# Fitting a minibinder to a HipA-like protein

How can a small helical protein grip a surface made largely of loops and studded with arginines? Charged groups and exposed backbone give up water on binding, so they need suitable partners in return. That is the problem posed by this site on a HipA-like C-terminal domain-containing protein from Actinomycetes.

Target sequence: MVAAGETSQGRRPAAETDVSAWAVIRDEPGGRDPNKRWVAPDADSPRHEHWLWKSRQPTGDGSEYALTDCAEVVVSLLAMTLGIPAAECRYAVCDGELGLISRNVAPEGYSLNTGRTYLPEVDGYVRLPERGAEDGAAGRMRLDRGYTLESVRTVLADVAPPPGVGGYTAFGVFAGYLVLDALVGNSDRHPGNWALLESGEGARHLAPTYDHGTALGAGLTASNRAVRDPIAFARRGRANPFTPARQLLVDLALDAVHRSGAYGWLDGVATLDEVRIRATLEAPGERLSVDASTFMRRVVLENRRRLCDGDTAED

Starting binder, 65 residues: MTDEIKEDVAILASGGSNFEAMKRVIKNLKELEDIDFMKRLLKKMKDEGDPDYIDVIKVLEERLK

The two are predicted to dock like this:
């Protein structure tokens, strides 16, 4: 229930797509996640009109819904503004449930295989057995050892960048994904959150970035967000899946830019101004309270400053 | 169960608000019988002072009353 005095009712909602009557194309790979399914306007829709529906999930304490739809859509819009290849995301409703749809990034004739497929072939990488795998359902990923910029670079060495991104290697584009992660506080760039697109003839290129639902502090409850300083929150953003543990997102992104020479991503972040960021965070309308929108804006602005200034201090 | 909690706590220490890891930690801590582990975890979390642990600390404090 929206509290009295909140301005969410007075903010126009972002455009949203009602997918209640859309065809279900297939369940999510690996199982029966009731919060995700592939949908399309019609059963014979072409692959680029297949979208992954995602409903909101409860916060960790179960007291409310996490703001995952807002995080995914906002991050997708920021990526597009920065020229970072990303899955198109839109706000959606399915049978009265709030969520988002994320456009399929795999063109016809290509399969999508995540970094989990390729990284175990790299010397020094140790893939841990998944937890909770059963009955053909995919288990939960664990924190593998040896997940480093070097292991990712090794996987991407003979991989083309996404089409339409001139001037970068695939690893250079991946550095852009890490810049985006640092900007929005996405601490969850695990091997399953990036992928290669492979043709039947073996051509491979890096897929657009996807799955940003934990960005922007989307999992914070409203009460926890209210007591958190967004500047301090931003400064504590860590790239937890990577080795060594607890690296700051900004440090990792800057390191990836230096290793790849992809400095254009930092130039793009420097041109991203507060008016543009504010407009992007107001687009959710009543899905995002004024307090949450303000928190998220301040996180993005602080991380932008840190990326542009090279300032990585936690305090 | 304690190994899984340690892994999920490592995920939580990211500043990113991973709600799925938080849900698992809370559920597991409510069921855990290893009191010494819970005391050590609470001390570690309070020593770090990381606000990402707010809800986990609440659960541990309730369990250790």
């Amino acid at each position: 229930m929206v509290a009295a005095g909140e301005t969410s009712q007075g903010r126009r909602p972002a455009a949203e797509t009602d997918v209640s009557a859309w065809a279900v194309i297939r369940d999510e790979p690996g199982g029966r996640d009731p919060n995700k399914r592939w949908v399309a306007p019609d059963a014979d829709s072409p692959r680029h009109e297949h979208w992954l529906w995602k409903s909101r999930q409860p916060t960790g304490d179960g007291s409310e819904y996490a703001l995952t739809d807002c995080a995914e859509v906002v991050v997708s819009l920021l990526a597009m503004t920065l020229g970072i290849p990303a899955a198109e995301c839109r706000y959606a409703v399915c049978d009265g449930e709030l969520g988002l749809i994320s456009r399929n990034v795999a063109p016809e004739g290509y399969s999508l295989n995540t970094g989990r497929t390729y990284l175990p072939e790299v010397d020094g990488y140790v893939r841990l057995p998944e937890r909770g795998a059963e009955d053909g359902a995919a288990g939960r990923m664990r924190l593998d050892r040896g997940y480093t910029l070097e292991s990712v670079r090794t996987v991407l060495a003979d991989v083309a960048p996404p089409p339409g991104v001139g001037g970068y290697t695939a690893f250079g584009v991946f550095a852009g994904y890490l810049v985006l992660d640092a900007l929005v506080g996405n601490s969850d760039r695990h091997p399953g959150n990036w992928a290669l697109l492979e043709s039947g003839e073996g051509a491979r290129h890096l897929a657009p970035t996807y799955d940003h639902g934990t960005a922007l502090g989307a999992g914070l409850t409203a009460s926890n967000r209210a007591v958190r300083d967004p500047i301090a929150f931003a400064r504590r953003g860590r790239a937890n899946p990577f080795t060594p543990a607890r690296q700051l997102l900004v440090d990792l992104a800057l390191d990836a830019v230096h290793r790849s020479g992809a400095y254009g991503w930092l130039d793009g972040v420097a041109t991203l101004d507060e008016v543009r960021i504010r407009a992007t965070l107001e687009a959710p309308g009543e899905r995002l309270s004024v307090d949450a929108s303000t928190f998220m804006r301040r996180v993005v602005l602080e991380n932008r400053r840190r990326l542009c200034d090279g300032d990585t201090a936690e305090d | 169960m304690t190994d899984e909690i340690k892994e999920d706590v490592a995920i939580l220490a990211s500043g990113g608000s991973n709600f799925e890891a938080m849900k698992r930690v809370i559920k597991n801590l409510k069921e855990l019988e290893d009191i010494d582990f819970m005391k050590r975890l609470l001390k570690k979390m309070k020593d770090e002072g990381d606000p990402d642990y707010i809800d986990v600390i609440k659960v541990l404090e309730e369990r250790l009353k």

All structures and effects on binding here are computed predictions, not measurements. Each round mutates the current lead, the best binder so far, and is judged against it.

## Round 1: G16L and F19Y

Problem: Binder loop residue G16 grazes target S187 and T214, while F19 in helix 2 rests against target Q57, T59, A66, T68 and G219. Would weaker binding be expected with G16L and F19Y?

Solution: Yes, far weaker binding is expected, and the starting design stays. No reliable pose emerges. Leucine may crowd the loop, or the added hydroxyl may fit poorly.

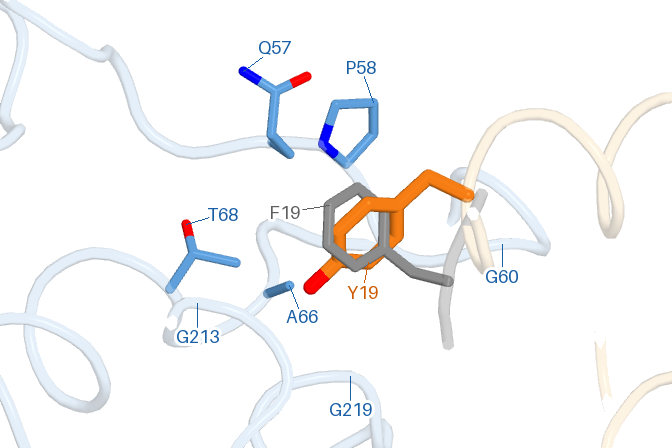
F19Y near target Q57, A66, T68 and G219, with the old side chain gray, the new one orange and target residues blue. Only one of the repeated predictions is pictured each time, with dashes for its possible hydrogen bonds; the discussion ignores those that don't recur across predictions.

## Round 2: E4K and G16A

Problem: Binder E4 in helix 1 lies against target R131 and forms a salt bridge with R140; binder G16 skims target S187 and T214. With E4K and G16A, is the binder predicted to hold on as well as before?

Solution: No, its modelled hold is much poorer and its placement uncertain, so the pair is dropped. Lysine may repel the arginines, or position 16 may need glycine's flexibility.

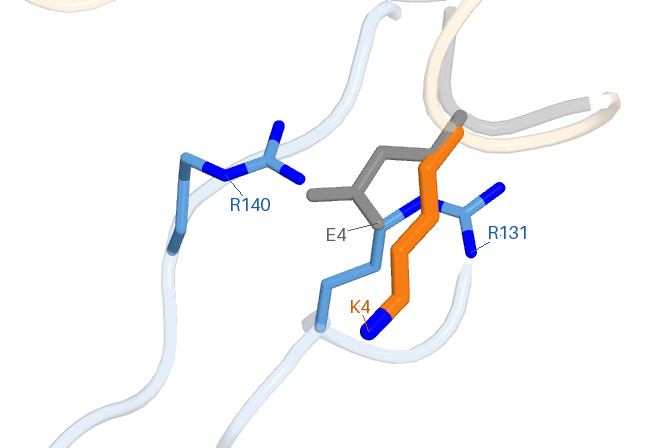
E4K, laid onto the earlier pose, beside target R131 and R140.

## Round 3: E4Y and I11S

Problem: Binder E4 pairs with target R140. Further along helix 1, I11 contacts target L143 and hydrogen-bonds through its backbone to target N240. Are E4Y and I11S expected to increase affinity?

Solution: No; a decrease is expected, and the current lead stands. The pose is unresolved, but losing either a charge pair or a hydrophobic contact could be costly.

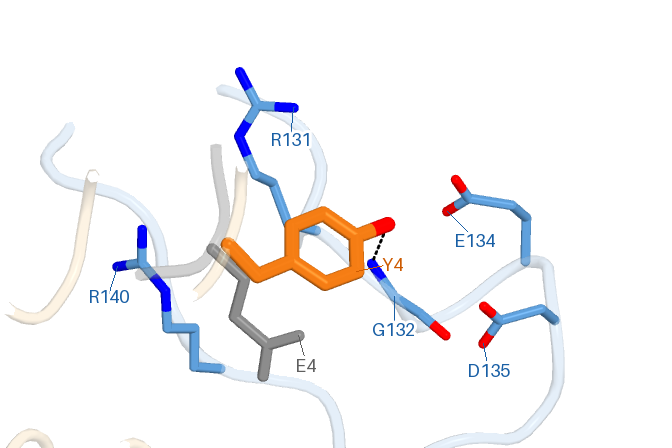
E4Y with target R131, E134, D135 and R140.

## Round 4: E4D and A13Q

Problem: In binder helix 1, E4 reaches target R131 and R140, while A13 brushes target R238 and R246. Does predicted binding get worse or better with E4D and A13Q?

Solution: Worse, most likely, so neither is kept. Without a dependable pose the cause is open: aspartate keeps the charge but shortens the reach, and glutamine adds bulk.

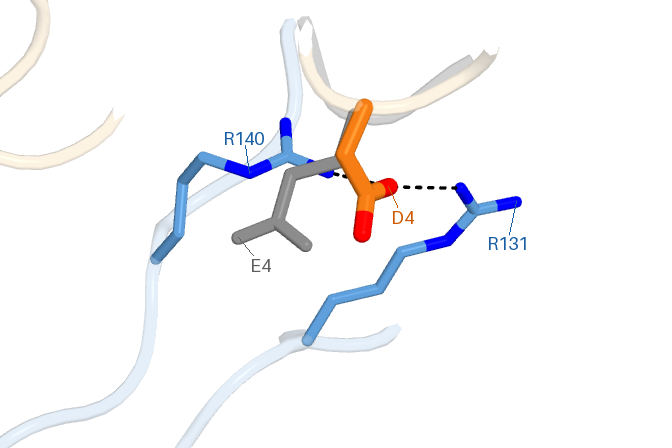
E4D beside target R131 and R140.

## Round 5: A13S and M22D

Problem: Binder A13 lightly contacts target R238 and R246, and M22 in helix 2 leans on target G60. Summarise the predicted binding consequence of A13S and M22D.

Solution: Greatly reduced binding is predicted, and the pair is discarded. No clear arrangement emerges. Aspartate may be costly to bury where methionine meets the target loop, though serine could also contribute.

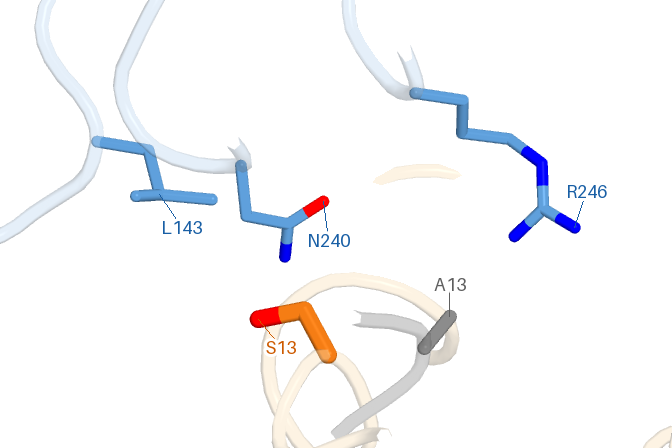
A13S, superimposed on the earlier pose, with target L143, N240 and R246.

## Round 6: E20W and P51I

Problem: Binder E20 in helix 2 just reaches target Q57, and P51 in helix 4 sits against target R228. Would weaker binding be expected with E20W and P51I?

Solution: Yes, weaker binding is expected, leaving the current lead in place. The binder cannot be positioned reliably. Tryptophan may be too large, or proline may help shape the start of helix 4.

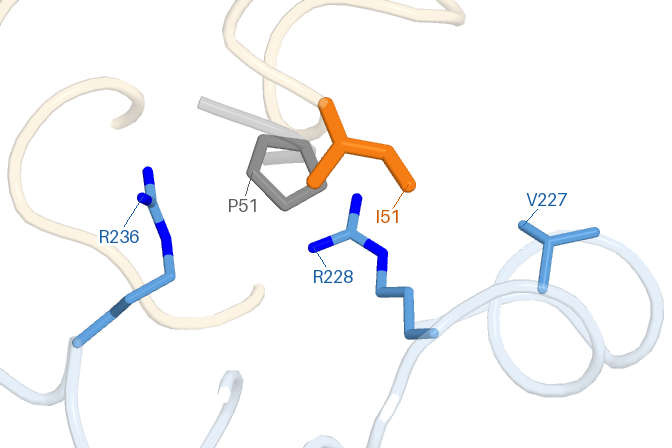
P51I with target V227, R228 and R236.

## Round 7: E7Y

Problem: Binder E7 in helix 1 forms salt bridges with target R131 and R142. Is the E7Y variant predicted to hold on as well as before?

Solution: No, it is predicted to hold on far less well and is rejected. No trustworthy pose remains. This lone mutation suggests that the carboxylate matters, since neutral tyrosine cannot offset the arginines' charge.

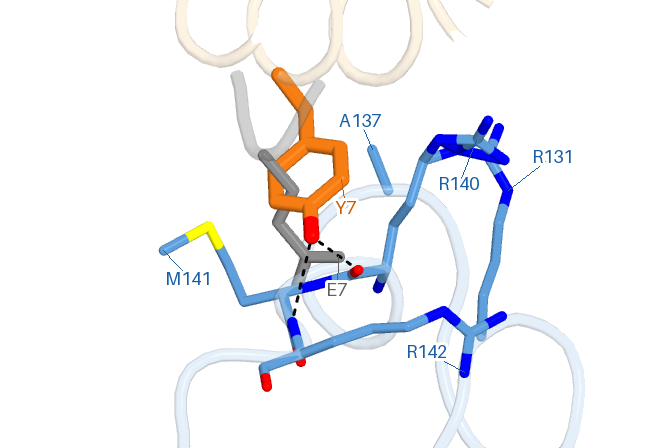
E7Y among target R131, R140, M141 and R142.

## Round 8: S14E and K58H

Problem: Binder loop residue S14 touches target N240 and hydrogen-bonds through its backbone to target S187 and R238. Binder K58 in helix 4 grazes target N224. Are S14E and K58H expected to increase affinity?

Solution: No; a large decrease is expected, and the starting design remains. The pose is uncertain, but a closely fitted loop may lack room for glutamate. Histidine's share is unknown.

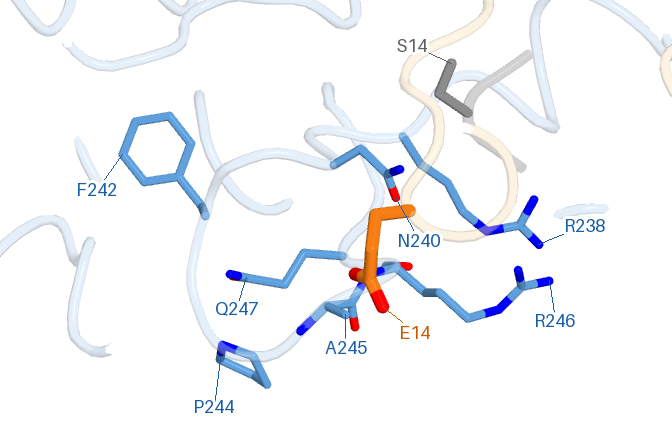
S14E, laid onto the earlier pose, near target R238, N240 and R246.

## Round 9: S17G

Problem: Binder loop residue S17 nestles against target G217, G219 and L220 and hydrogen-bonds to the backbone of target A218 and G219. Does predicted binding get worse or better with S17G?

Solution: Better, most likely, and S17G enters the current lead. Glycine only skims target G219, so the contacts do not explain the gain. Its backbone freedom may let the loop turn with less strain.

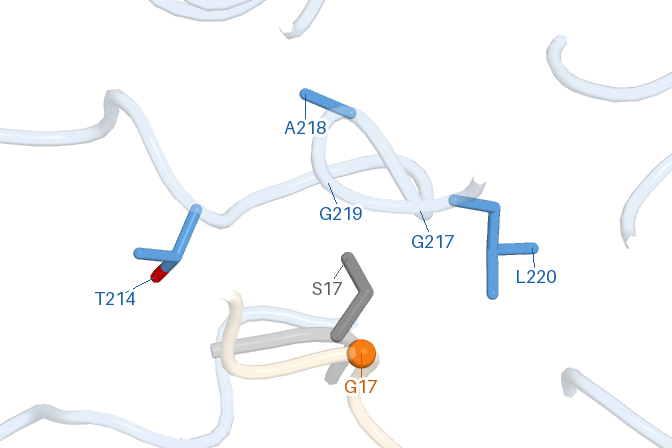
S17G beside target G217, A218, G219 and L220.

## Round 10: D3E

Problem: Binder D3 in helix 1 makes only glancing contact with target R131. Summarise the predicted binding consequence of D3E.

Solution: Essentially unaltered binding is predicted, so D3 stays. Glutamate makes the same marginal contact, suggesting that extra reach offers little at this edge.

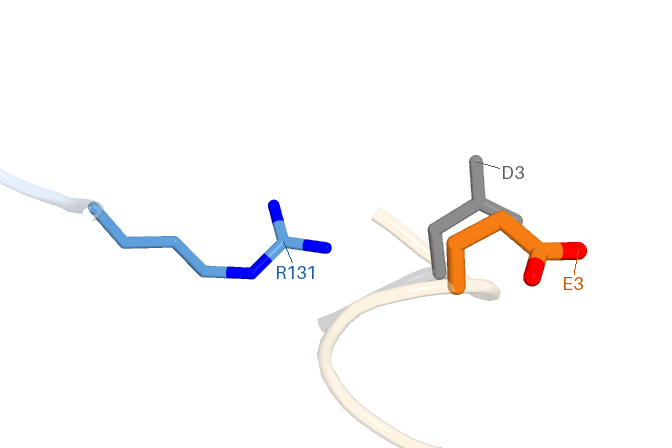
D3E beside target R131.

## Round 11: E7I and F19L

Problem: Binder E7 pairs with target R131 and R142, while binder F19 fits among target Q57, T59, A66, T68, T214 and G219. Would weaker binding be expected with E7I and F19L?

Solution: Yes, much weaker binding is expected, and neither is adopted. No convincing pose appears. Losing the acid could suffice, as round 7 suggests, so leucine cannot be judged separately.

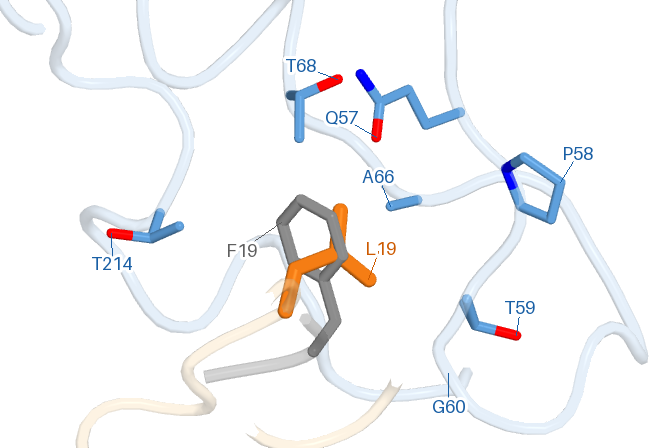
F19L among target Q57, T59, A66, T68 and T214.

## Round 12: K23Q and D50N

Problem: Binder K23 in helix 2 rests on target G60, and binder loop residue D50 forms a salt bridge with target R236. With K23Q and D50N, is the binder predicted to hold on as well as before?

Solution: Yes, and even better in the prediction, so both carry forward. Q23 keeps the G60 contact and hydrogen-bonds to the backbone of target P58; N50 hydrogen-bonds to target R236. Elsewhere, binder S14 gains a hydrogen bond to target N240, while binder I11 leaves target L143. The added hydrogen bonds may explain the gain, but neither mutation is tested alone.

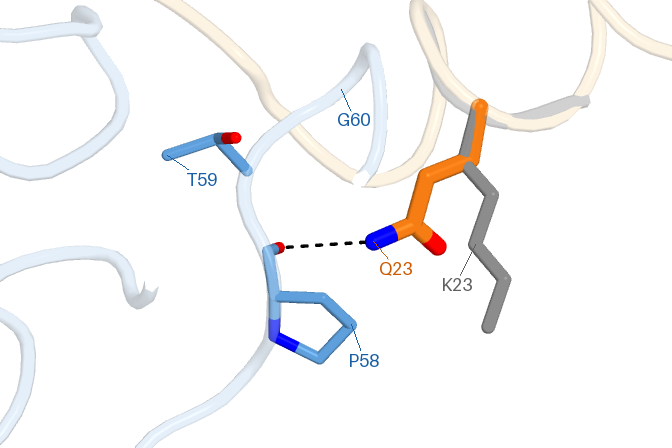
K23Q with target P58, T59 and G60.

## Round 13: F19M and E20Y

Problem: Binder F19 still sits among target Q57, T59, A66, T68, T214 and G219, while its neighbour E20 has no lasting partner. Are F19M and E20Y expected to increase affinity?

Solution: Yes, an increase is expected, and both join the current lead. M19 retains those contacts except A66, and Y20 lies against target Q57 and T214, although binder E4 loses its bridge to target R140. A flexible chain beside an aromatic ring may cover this patch better.

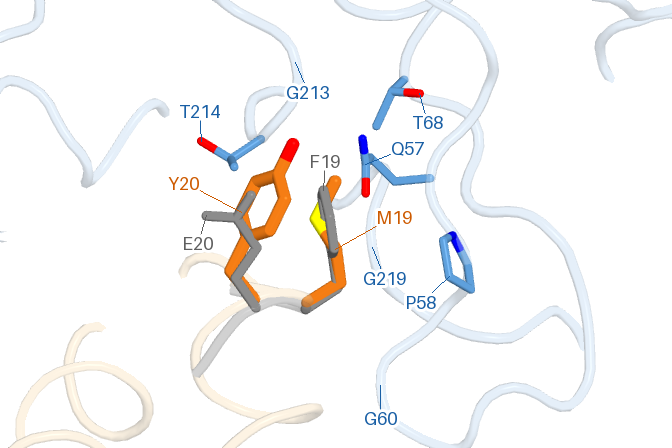
F19M and E20Y with target Q57, T68, T214 and G219.

## Round 14: K6V and A21K

Problem: Neither K6 in binder helix 1 nor A21 in helix 2 touches the target consistently. Does predicted binding get worse or better with K6V and A21K?

Solution: Better, most likely, and both are kept. K21 forms a salt bridge with target D188, while V6 has no steady partner. The binder shifts: its E4 now pairs with target R145, its I5 meets target R142, and its E7 trades target R142 for R246. Binder S14 loses its backbone bond to target R238, and binder M19 leaves target Q57. The lysine's bridge plausibly helps, though valine may act indirectly.

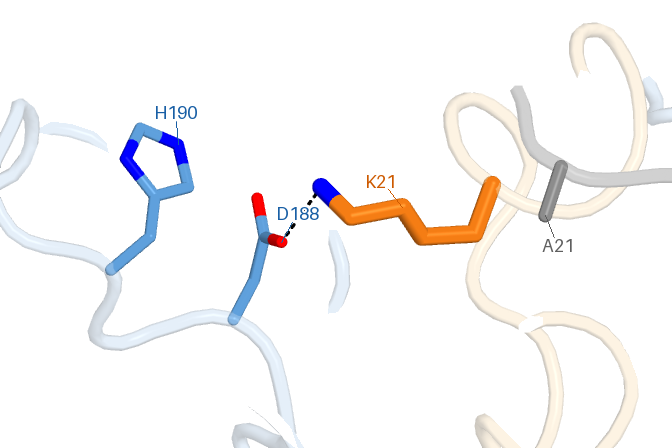
A21K beside target D188 and H190.

## Round 15: I11A and Q23E

Problem: Binder I11 now nestles among target L143, N240, A245 and R246, with a backbone hydrogen bond to N240. Binder Q23 bonds to the backbone of target P58 and rests on G60. Summarise the predicted binding consequence of I11A and Q23E.

Solution: Sharply reduced binding is predicted, so the current lead stands. The pose moves, leaving A11 only brushing target N240 and E23 grazing target G60. Alanine is probably too small for the space, and glutamate lacks glutamine's hydrogen-bond donor.

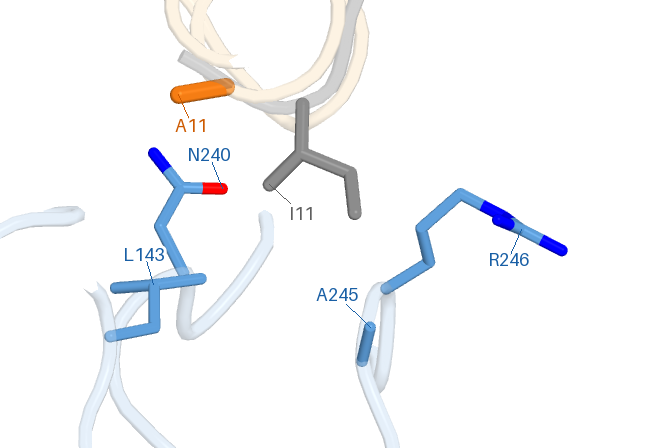
I11A among target L143, N240, A245 and R246.

## Round 16: K21A and Q23R

Problem: Binder K21 pairs with target D188, and binder Q23 engages target P58 and G60. Would weaker binding be expected with K21A and Q23R?

Solution: Yes, weaker binding is expected, and both are dropped. A21 loses the bridge, whereas R23 preserves glutamine's contacts and also lies against target P58. The pose shifts, undoing helix 1's new contacts from round 14 and returning binder E7 to target R131 and R142. The missing lysine seems the likelier cause, though arginine may contribute.

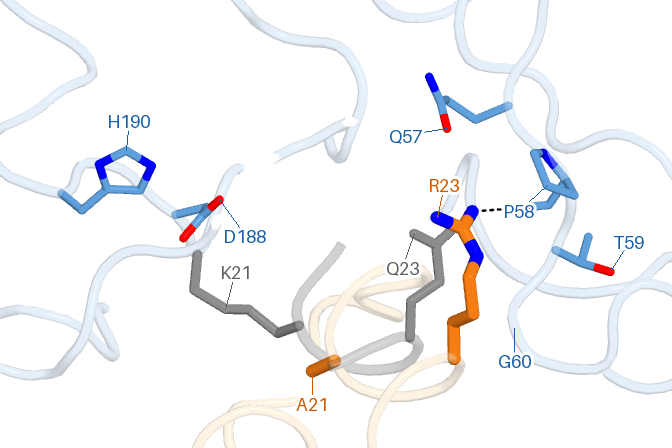
Q23R and K21A with target P58, G60, D188 and H190.

## Round 17: S14N and K21E

Problem: Binder S14 hydrogen-bonds to target N240, and binder K21 bridges to target D188. With S14N and K21E, is the binder predicted to hold on as well as before?

Solution: No, its modelled hold is far weaker, and neither is kept. N14 merely skims target R238 and N240, and E21 finds no stable partner. Binder helix 4 gains contacts with target R228 and R236, but helix 1 loses contacts with target L143 and R145. Repulsion from D188 and crowding at position 14 are both plausible.

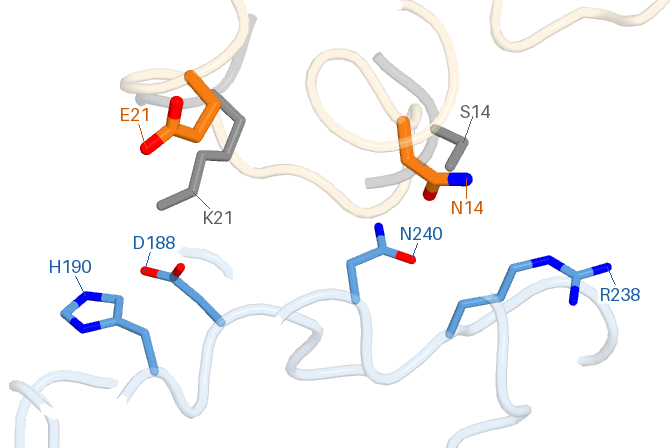
K21E and S14N with target D188, H190, R238 and N240.

## The resulting design

The overall best design comes from round 14 and carries K6V, S17G, F19M, E20Y, A21K, K23Q and D50N. It is predicted to bind far better than the start, with a confidently modelled interface.

Final sequence: MTDEIVEDVAILASGGGNMYKMQRVIKNLKELEDIDFMKRLLKKMKDEGNPDYIDVIKVLEERLK

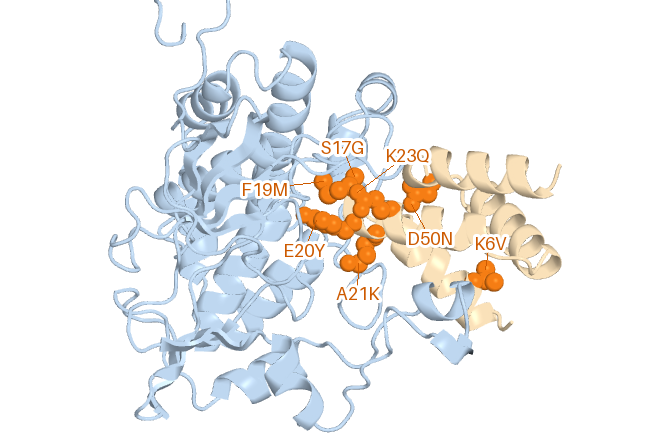
The whole final complex, with the target pale blue, the binder pale orange and side chains that differ from the start as orange spheres.

## What this target wants

The predictions favor acids on binder helix 1 facing the arginines: E4 and D8 meet target R145, and E7 meets target R246. Beside them, a bulky hydrophobic residue at binder position 11 fills the space by target L143 and A245. In the following loop, they favor small residues: S14, G16 and G17.

On binder helix 2, they favor flexible M19 and aromatic Y20 against target T214, a positive charge at 21 for target D188, and M22 and a neutral amide at 23 along the target's P58–G60 loop. Further on, binder P51 and D52 engage target R228.

The predictions argue against removing the acid at binder position 7, enlarging 14 or 16, shrinking 11, or placing acids at 21 to 23. Of these preferences, only those at 7 and 17 rest on single mutations; the others are inferred from paired changes and modelled contacts.